# Supplementary Note: Sequential Changes to an Antibody Fv Against a Predicted Nucleotidyltransferase

The target is a predicted nucleotidyltransferase from Bradyrhizobium, possibly one domain of the full protein.

Target sequence: MIDGELAQQLADWAEATNAVAALWLFGSRANGTARADSDHDLALELRPKIKDHDWAFGDFICEGDDWKVQLRDIVRTDVSLVGFRDDLPGKFDPRVDGICLWRREKGTD

Starting antibody Fv, each chain numbered sequentially from its first residue: VH: QVQLQQWGAGLLKPSETLSLTCAVYGGSFKYVYLSWIRQPPGKGLEWIGEINSSGSTNYNPSLKSRVTISVDTSKNQFSLKLSSVTAADTAVYYCARPPELAVPPFFLNWGQGTLVTVSS VL: DVVMTQSPLSLPVTPGEPASISCRSSQSLLDPNGYNFLDWYLQKPGQSPQLLIYLNSIRASGVPDRFSGSGSGTDFTLKISRVEAEDVGVYYCMQDSGTSATFGQGTKVEIK

Structure prediction before any mutation:
Amino acid sequence: MIDGELAQQLADWAEATNAVAALWLFGSRANGTARADSDHDLALELRPKIKDHDWAFGDFICEGDDWKVQLRDIVRTDVSLVGFRDDLPGKFDPRVDGICLWRREKGTD
Amino acid sequence: QVQLQQWGAGLLKPSETLSLTCAVYGGSFKYVYLSWIRQPPGKGLEWIGEINSSGSTNYNPSLKSRVTISVDTSKNQFSLKLSSVTAADTAVYYCARPPELAVPPFFLNWGQGTLVTVSS
Amino acid sequence: DVVMTQSPLSLPVTPGEPASISCRSSQSLLDPNGYNFLDWYLQKPGQSPQLLIYLNSIRASGVPDRFSGSGSGTDFTLKISRVEAEDVGVYYCMQDSGTSATFGQGTKVEIK
């Protein structure tokens, strides 16, 4: 479980990172087997494409290394960062055993 | 930036086992499938197989009986073995890595290539 | 297994003119949410392959906008709106089914 101050810092980061629809914790820190110095396994649910432009995937590919640095500065451990989309199947789904730390509010529907 | 460096013996006799290793620098090893791809001289690319950090593999069905891919997570390395080689296995061999996306992969980072020649 | 078929296999070009490469798959690459799992690679002479386009239409970082991908399902096209001398090499389409990947035979683009 992530403490309240850390959870708020992660939420603030996710809100400031426009490509992120939701931030998930998974791996050992989500299942309670982590040590204090264990990595944080974080997953980014990326926002959907706009028409024929998949801008959020592009952002993850281009900015992902910088995002890892920013997240490492918050959690003070190594970070494993995986991107995914709700509407696109992958080889694994980090949500299955994960904890949603933050979700972007929907815009006007 | 992620870089892949590969090495291994470049000259083999028929029936020997090809063995190559690839090291991943500057990128996570944990949640991606790493691939081996080969290219016979003057011919196209052929995917050999892939492995993740937990050792789970998928192999090209046409090569499956002869291919073993393994991983050493402590060194950020993965390896290819191809048994019972013949002249048809002469090729440049590449390691390749997708981005850390949980989607069907596309190969963003490639190793420099290793020519393996099978002679008689 | 999915078979990827490229045409033409050889494409002589004149700099400044458009070029077009076709790729056909034996199975649809279109998923239920409208994504096509088709990628394009360029292998310049003496180099490792490099990613040009992924998900049919998204250019990789640093790829000029003269390159574009189009098509859907089983029929795909890579277009170069104005060929440059640096565009020579062999172009490959690829699909990944999640458990195996398959390349087309390649299209060699060279200055005529």
């Amino acid at each position: 479980m992530i403490d309240g101050e850390l959870a708020q810092q992660l939420a603030d980061w996710a809100e400031a990172t426009n490509a992120v629809a939701a931030l998930w914790l998974f791996g050992s820190r989500a299942n309670g087997t982590a040590r204090a110095d264990s990595d944080h396994d974080l997953a980014l649910e990326l926002r959907p494409k706009i028409k024929d432009h998949d801008w959020a995937f592009g952002d993850f590919i281009c900015e992902g290394d910088d995002w890892k640095v920013q997240l490492r500065d918050i959690v003070r451990t190594d970070v494993s960062l995986v991107g995914f989309r709700d509407d696109l199947p992958g080889k694994f789904d980090p949500r299955v055993d994960g904890i949603c730390l933050w979700r972007r509010e929907k815009g006007t529907d | 930036q992620v870089q892949l460096q590969q090495w291994g013996a470049g000259l083999l006799k028929p029936s020997e086992t090809l063995s190559l290793t690839c090291a991943v620098y500057g990128g996570s090893f944990k949640y991606v499938y790493l691939s081996w791809i080969r290219q016979p001289p003057g011919k196209g690319l052929e995917w050999i197989g892939e492995i993740n950090s937990s050792g789970s593999t998928n192999y090209n069905p046409s090569l499956k009986s002869r291919v073993t891919i393994s991983v050493d997570t402590s060194k950020n390395q993965f390896s290819l073995k191809l048994s019972s080689v013949t002249a048809a296995d002469t090729a440049v061999y590449y390691c390749a890595r997708p981005p850390e996306l949980a989607v069907p992969p596309f190969f963003l980072n490639w190793g420099q290539g290793t020519l393996v020649t099978v002679s008689s | 297994d999915v078979v990827m078929t490229q045409s033409p296999l050889s494409l002589p070009v004149t700099p400044g003119e458009p070029a077009s490469i076709s790729c056909r798959s034996s199975q649809s690459l279109l998923d239920p949410n409208g994504y096509n799992f088709l990628d394009w690679y360029l292998q310049k002479p003496g180099q490792s392959p490099q990613l040009l386009i992924y998900l049919n239409s998204i250019r990789a970082s640093g790829v000029p906008d003269r390159f574009s991908g189009s098509g859907s399902g089983t029929d795909f096209t890579l277009k170069i709106s104005r060929v440059e001398a640096e565009d020579v090499g062999v172009y490959y389409c690829m699909q990944d089914s999640g458990t195996s990947a398959t390349f087309g035979q390649g299209t060699k683009v060279e200055i005529k």

All structures and binding outcomes described here are computed; none has been measured.

## 1. Heavy-chain E100D

Heavy-chain E100D — predicted effect: neutral for binding. The baseline stays as it is. Residue 100 lies in CDR-H3. In the baseline, E100 packs against target F60, forms a salt bridge with target K68 and shares a backbone-to-backbone hydrogen bond with target G83. D100 keeps the F60 and G83 contacts but loses the salt bridge, and light-chain L55 no longer packs on target F57. Aspartate carries the same charge on a shorter side chain, which probably explains the lost reach to K68. The salt bridge appears to add little to the predicted binding.

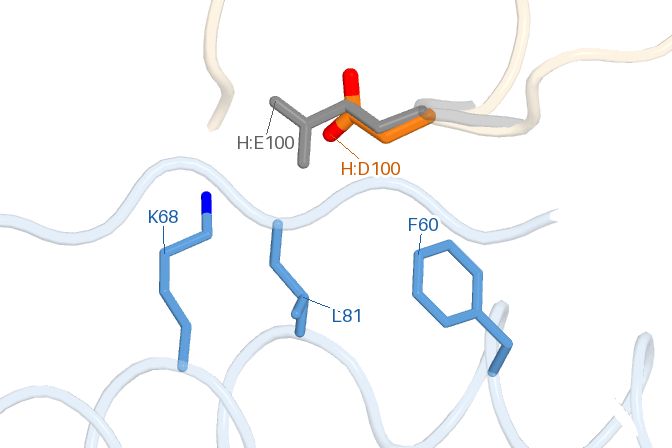
Heavy-chain E100D, with the old side chain in gray, the new one in orange and target residues F60, K68 and L81 in blue. Dashes in these pictures mark polar contacts in a single prediction; some don't hold up in repeat predictions, and the text doesn't count them.

## 2. Heavy-chain Y31E and heavy-chain E50L

Heavy-chain Y31E and E50L together, when compared with the baseline, produce much looser predicted binding. Neither is carried forward. In the baseline, Y31 of CDR-H1 packs against target F26, D41, S80, V82 and F92 and hydrogen-bonds to D41, while E50 of CDR-H2 forms a salt bridge with target K91. The model finds no reliable placement for the double variant, so its new contacts cannot be read. A likely reason is charge: E31 would bring a negative group towards the acidic D41, and L50 cannot pair with the positive K91. The two effects are not separated.

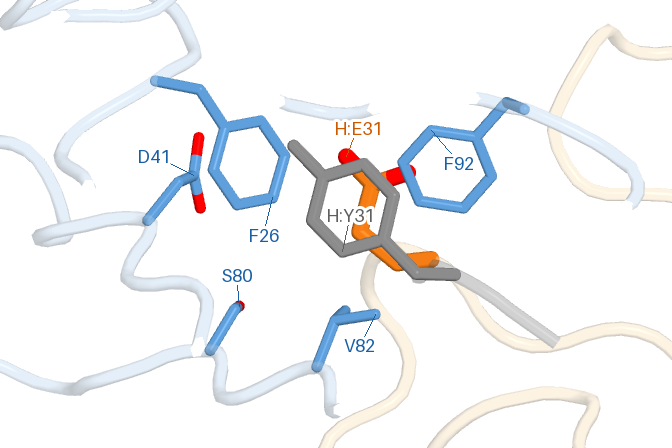
Heavy-chain Y31E, laid onto the earlier design's pose, with target residues F26, D41, S80, V82 and F92.

## 3. Heavy-chain Y31P and light-chain Y35N

Engagement of the target by the variant carrying heavy-chain Y31P and light-chain Y35N is predicted to wane. The baseline is retained. P31 still packs on target V82 and F92 but loses F26, D41 and S80, along with the hydrogen bond to D41. In CDR-L1, Y35 packs on target K49, D87 and L88 and hydrogen-bonds to R85 and D87. N35 keeps the bond to R85, bonds to the backbone of D87 and touches L88, but gives up K49. Both replacements are smaller and lack an aromatic ring, which plausibly accounts for the reduced coverage. The share of each change is unknown.

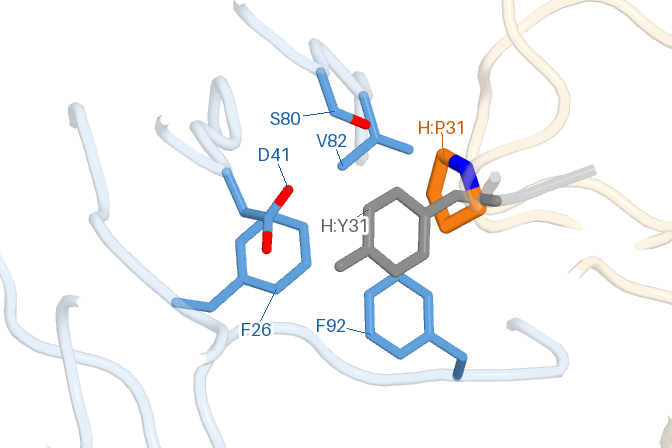
Heavy-chain Y31P, with target residues F26, D41, S80, V82 and F92.

## 4. Heavy-chain S28G, heavy-chain L101P and light-chain S57G

Heavy-chain S28G, heavy-chain L101P and light-chain S57G — predicted effect: strongly unfavorable for binding. None is kept. S28, in CDR-H1, makes only slight contact with target K68 and S80, and S57, in CDR-L2, grazes target D52. L101, in CDR-H3, does much more: it packs against target F57, F60, I61 and G83. The variant has no dependable modelled pose. Given how little the two serines touch, the loss of leucine's greasy side chain is the likelier cause, though this trial does not isolate it.

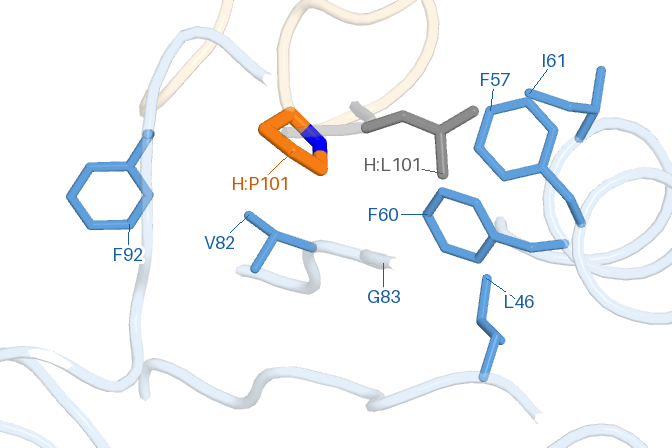
Heavy-chain L101P, with target residues L46, F57, F60, I61, V82, G83 and F92.

## 5. Heavy-chain P98G, light-chain D31S and light-chain F37Y

Heavy-chain P98G with light-chain D31S and F37Y, when compared with the baseline, produces far looser predicted binding. The baseline is unchanged. P98, at the start of CDR-H3, has no steady contact with the target. In CDR-L1, D31 lightly touches target D87, L88 and P89, and F37 packs on L88. The variant is not placed with confidence, and these modest starting contacts do not explain so large a drop. Which change matters most remains open.

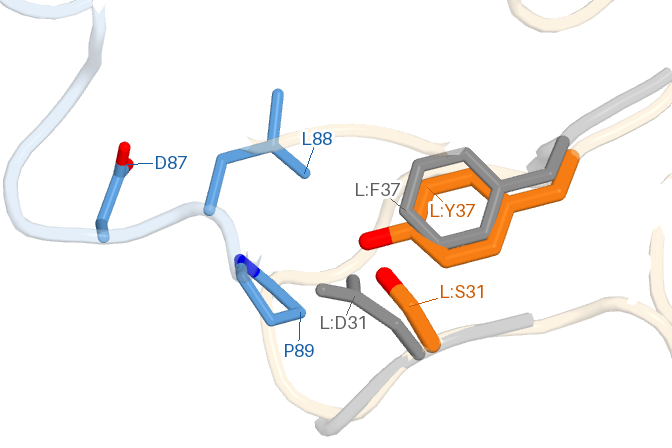
Light-chain F37Y and D31S, laid onto the earlier design's pose, with target residues D87, L88 and P89.

## 6. Light-chain I58N

Engagement of the target by the light-chain I58N variant is predicted to intensify. This change is carried forward and defines the new baseline. Residue 58 sits in CDR-L2, facing a loop of the target. I58 packs on target D54; N58 instead hydrogen-bonds to the backbone of D54. A polar amide probably suits this polar, acidic spot better than a hydrocarbon side chain does. As the only change in the trial, it accounts for the gain.

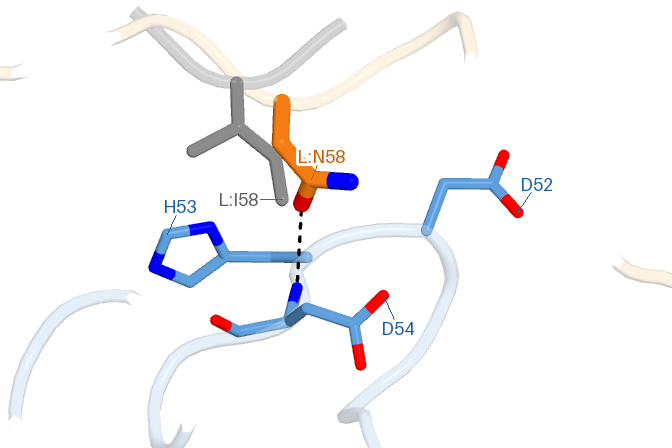
Light-chain I58N, with target residues D52, H53 and D54.

## 7. Heavy-chain L101P and light-chain Y54T

Heavy-chain L101P and light-chain Y54T — predicted effect: strongly unfavorable for binding. The baseline stands. L101 again packs against target F57, F60, I61 and G83, while Y54, a framework residue beside CDR-L2, packs on I61. Both side chains therefore serve the same hydrophobic patch, and both replacements are smaller. The model gives no trustworthy pose for the pair, and a loss of hydrophobic contact is a reasonable inference. L101P has now appeared in two such variants, but never alone.

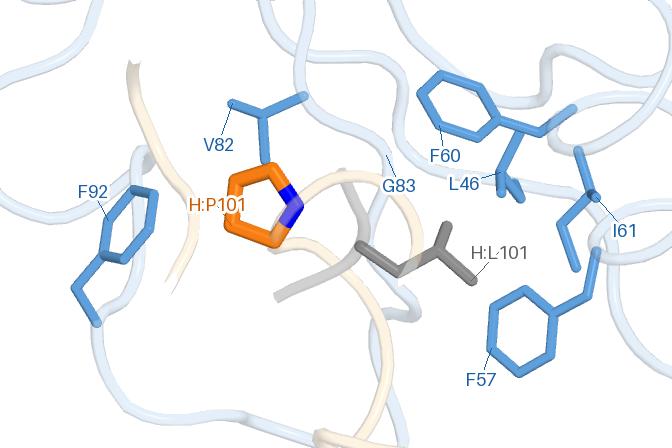
Heavy-chain L101P, laid onto the earlier design's pose, with target residues L46, F57, F60, I61, V82, G83 and F92.

## 8. Heavy-chain L101I

Heavy-chain L101I, when compared with the baseline, produces far looser predicted binding. It is not adopted. I101 only grazes target V82 and G83, losing the packing on F57, F60 and I61. On the light chain, the hydrogen bonds from S57 to the backbone of D52 and from N58 to the backbone of D54 also disappear. Isoleucine is as hydrophobic as leucine and the same size, but it branches closer to the backbone. Side-chain shape, not just greasiness, therefore seems to matter here.

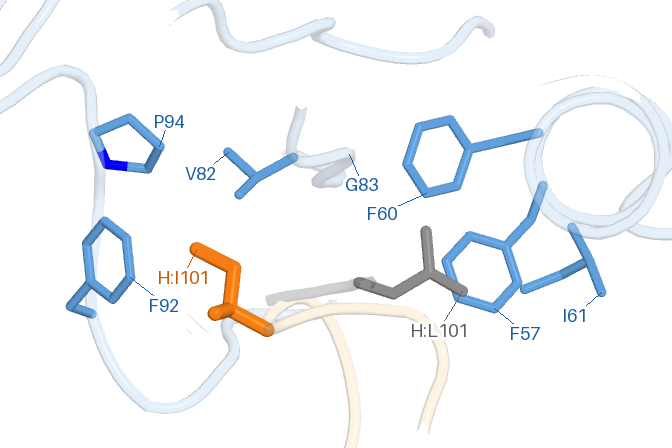
Heavy-chain L101I, with target residues F57, F60, I61, V82, G83, F92 and P94.

## 9. Heavy-chain P105N and light-chain A60L

Engagement of the target by the variant carrying heavy-chain P105N and light-chain A60L is predicted to intensify. Both changes enter the baseline. Residue 105, in CDR-H3, lies near target K91 and makes only slight contact with it before and after. In CDR-L2, A60 has no steady contact, whereas L60 lightly touches target I61. That small hydrophobic addition may help, but the contacts do not fully explain the gain, and the two changes cannot be ranked.

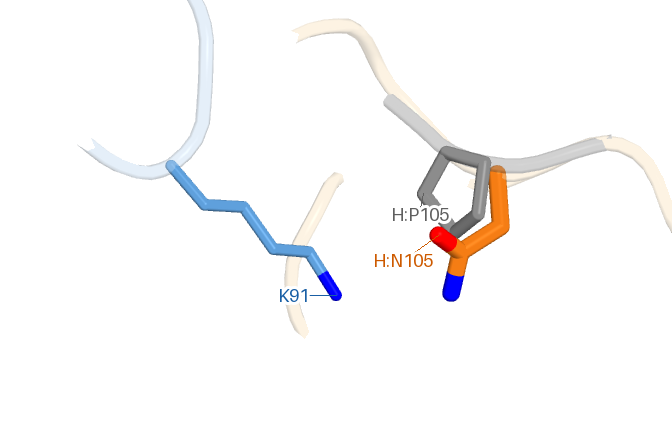
Heavy-chain P105N, with target residue K91.

## 10. Heavy-chain L101M

Heavy-chain L101M — predicted effect: unfavorable for binding. The baseline keeps L101. M101 still packs on target F57, F60, I61 and G83, so the contacts at this position look intact. The one listed loss is next door, where E100 no longer packs on F60. Methionine is hydrophobic but longer and unbranched, so it may fill the patch less neatly; the contacts alone do not settle the matter.

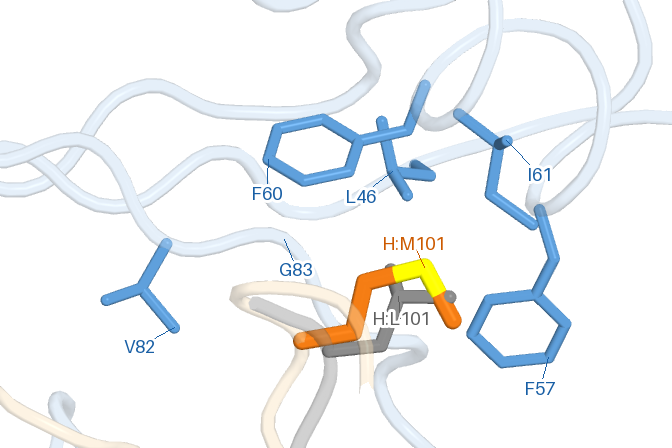
Heavy-chain L101M, with target residues L46, F57, F60, I61, V82 and G83.

## 11. Heavy-chain L101D, light-chain N33T and light-chain F37L

Heavy-chain L101D with light-chain N33T and F37L, when compared with the baseline, produces far looser predicted binding. None is carried forward. D101 leaves the hydrophobic patch and packs on target K91 and F92 instead. Nearby, P99 loses I61, and E100 loses both F60 and its backbone bond to G83. T33 keeps the contacts N33 makes with D87, including the hydrogen bond to its backbone, while L37 touches L88 only lightly. New packing on F57 by heavy-chain F106 and light-chain Y54 does not compensate. A charged side chain is poorly suited to a greasy patch, which probably contributes to the loss.

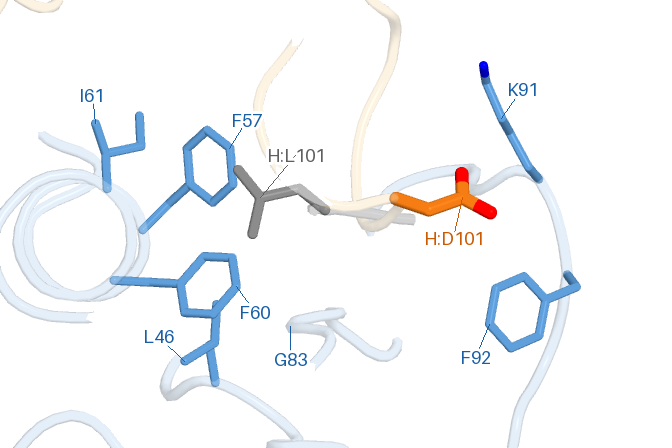
Heavy-chain L101D, with target residues L46, F57, F60, I61, G83, K91 and F92.

## 12. Heavy-chain E100P, heavy-chain V103N and heavy-chain P104L

Engagement of the target by the variant carrying heavy-chain E100P, V103N and P104L is predicted to intensify. All three CDR-H3 changes join the baseline. P100 gives up the salt bridge with target K68 but packs on F60 and V82 and keeps the backbone bond to G83. V103 packs on F57 and L88; N103 retains both, adds R85 and hydrogen-bonds to the backbone of R85, L88 and P89. P104 barely meets P89, whereas L104 packs on F57. Elsewhere, N105 gains a hydrogen bond to K91, while light-chain G98 loses its backbone's bond to that residue. The new polar contacts of N103 are a plausible source of the gain, but the three changes are not separated.

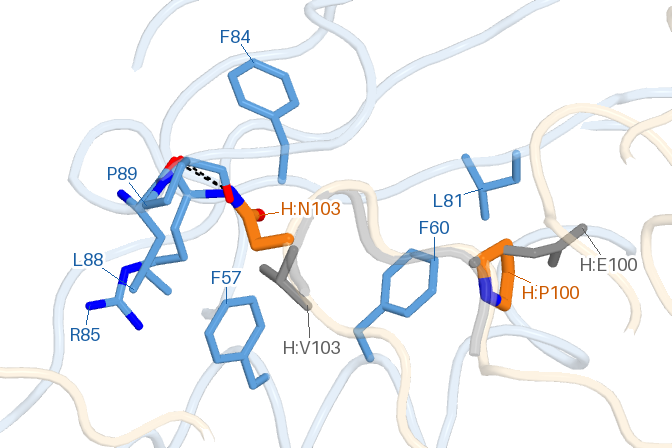
Heavy-chain V103N and E100P, with target residues F57, F60, L81, F84, R85, L88 and P89.

## 13. Heavy-chain P100V and heavy-chain N103E

Heavy-chain P100V and N103E — predicted effect: strongly unfavorable for binding. The baseline remains in place. V100 keeps V82 and the backbone bond to G83 but loses F60. E103 packs on target F84, R85, L88 and G90, yet it drops F57 and hydrogen-bonds only to the backbone of R85, no longer to L88 or P89. Heavy-chain A102 also loses F92, and light-chain N58 loses a hydrogen bond to D54. Replacing a neutral amide with a charged acid probably disrupts the bonding at 103, though the part played by P100V is unresolved.

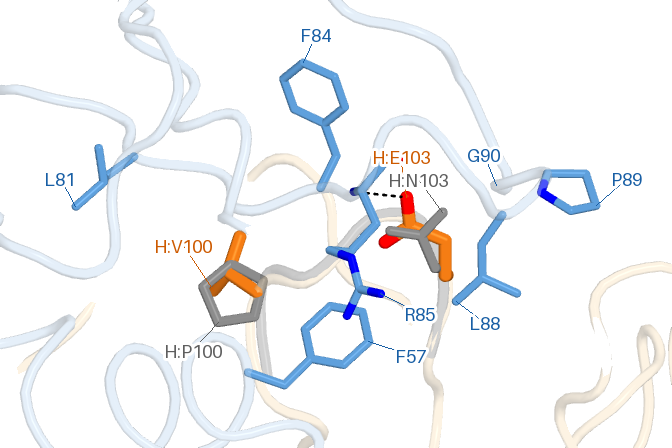
Heavy-chain N103E and P100V, with target residues F57, L81, F84, R85, L88, P89 and G90.

## 14. Heavy-chain S28M

Heavy-chain S28M, when compared with the baseline, produces equivalent predicted binding. The baseline keeps S28. The serine only skims target K68 and S80; M28 packs on S80 and L81, but neighbouring K30 stops packing on S80. The larger hydrophobic side chain gains surface while its neighbour loses some, so the two may roughly cancel.

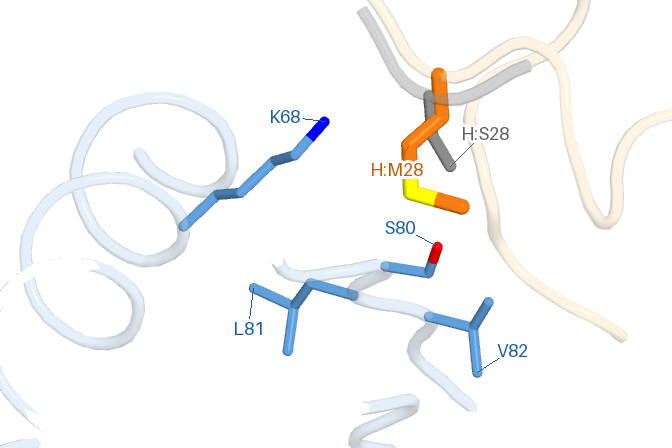
Heavy-chain S28M, with target residues K68, S80, L81 and V82.

## Final design and what this target wants

The best design overall is the one from trial 12, predicted to bind far better than the start. It carries heavy-chain E100P, V103N, P104L and P105N, and light-chain I58N and A60L.

Final sequence: VH: QVQLQQWGAGLLKPSETLSLTCAVYGGSFKYVYLSWIRQPPGKGLEWIGEINSSGSTNYNPSLKSRVTISVDTSKNQFSLKLSSVTAADTAVYYCARPPPLANLNFFLNWGQGTLVTVSS VL: DVVMTQSPLSLPVTPGEPASISCRSSQSLLDPNGYNFLDWYLQKPGQSPQLLIYLNSNRLSGVPDRFSGSGSGTDFTLKISRVEAEDVGVYYCMQDSGTSATFGQGTKVEIK

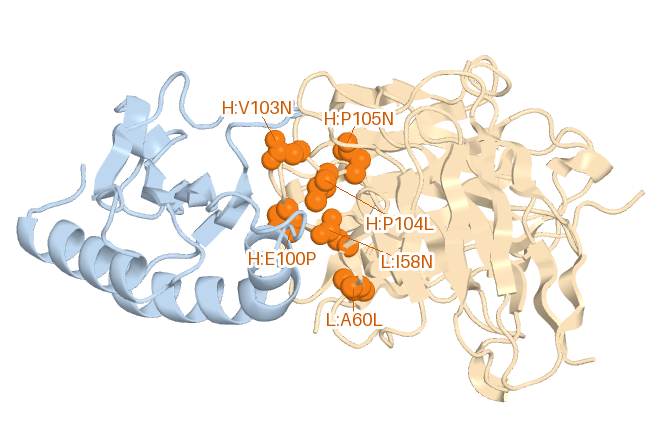
The whole final complex, target in pale blue and binder in pale orange, with side chains that differ from the start shown as orange spheres.

The predictions favor a hydrophobic centre with polar contacts around it. Heavy-chain 101 carries that centre against target F57, F60, I61 and G83, and leucine outranks every alternative tried. Isoleucine and methionine lose on their own; proline and aspartate lose only in combinations, so their individual cost is less certain.

At the rim, the predictions favor asparagine at light-chain 58, near target D54, the clearest single gain. Asparagine at heavy-chain 103 also looks suitable, reaching the backbone of target R85, L88 and P89, but it arrives with two other changes, and glutamate there falters alongside P100V.

Heavy-chain Y31 and light-chain Y35 each combine an aromatic ring with hydrogen bonding, and their replacements appear only in losing combinations. Keeping both is the cautious choice, as is keeping heavy-chain E50 opposite target K91. Heavy-chain 100 does not seem to need an acid: aspartate is neutral without the salt bridge to K68, and proline sits in the best design. Heavy-chain 28 gains nothing from added bulk.

What the predictions advise against is a charged or reshaped side chain at heavy-chain 101, and, more tentatively, an acid at heavy-chain 31, close to target D41.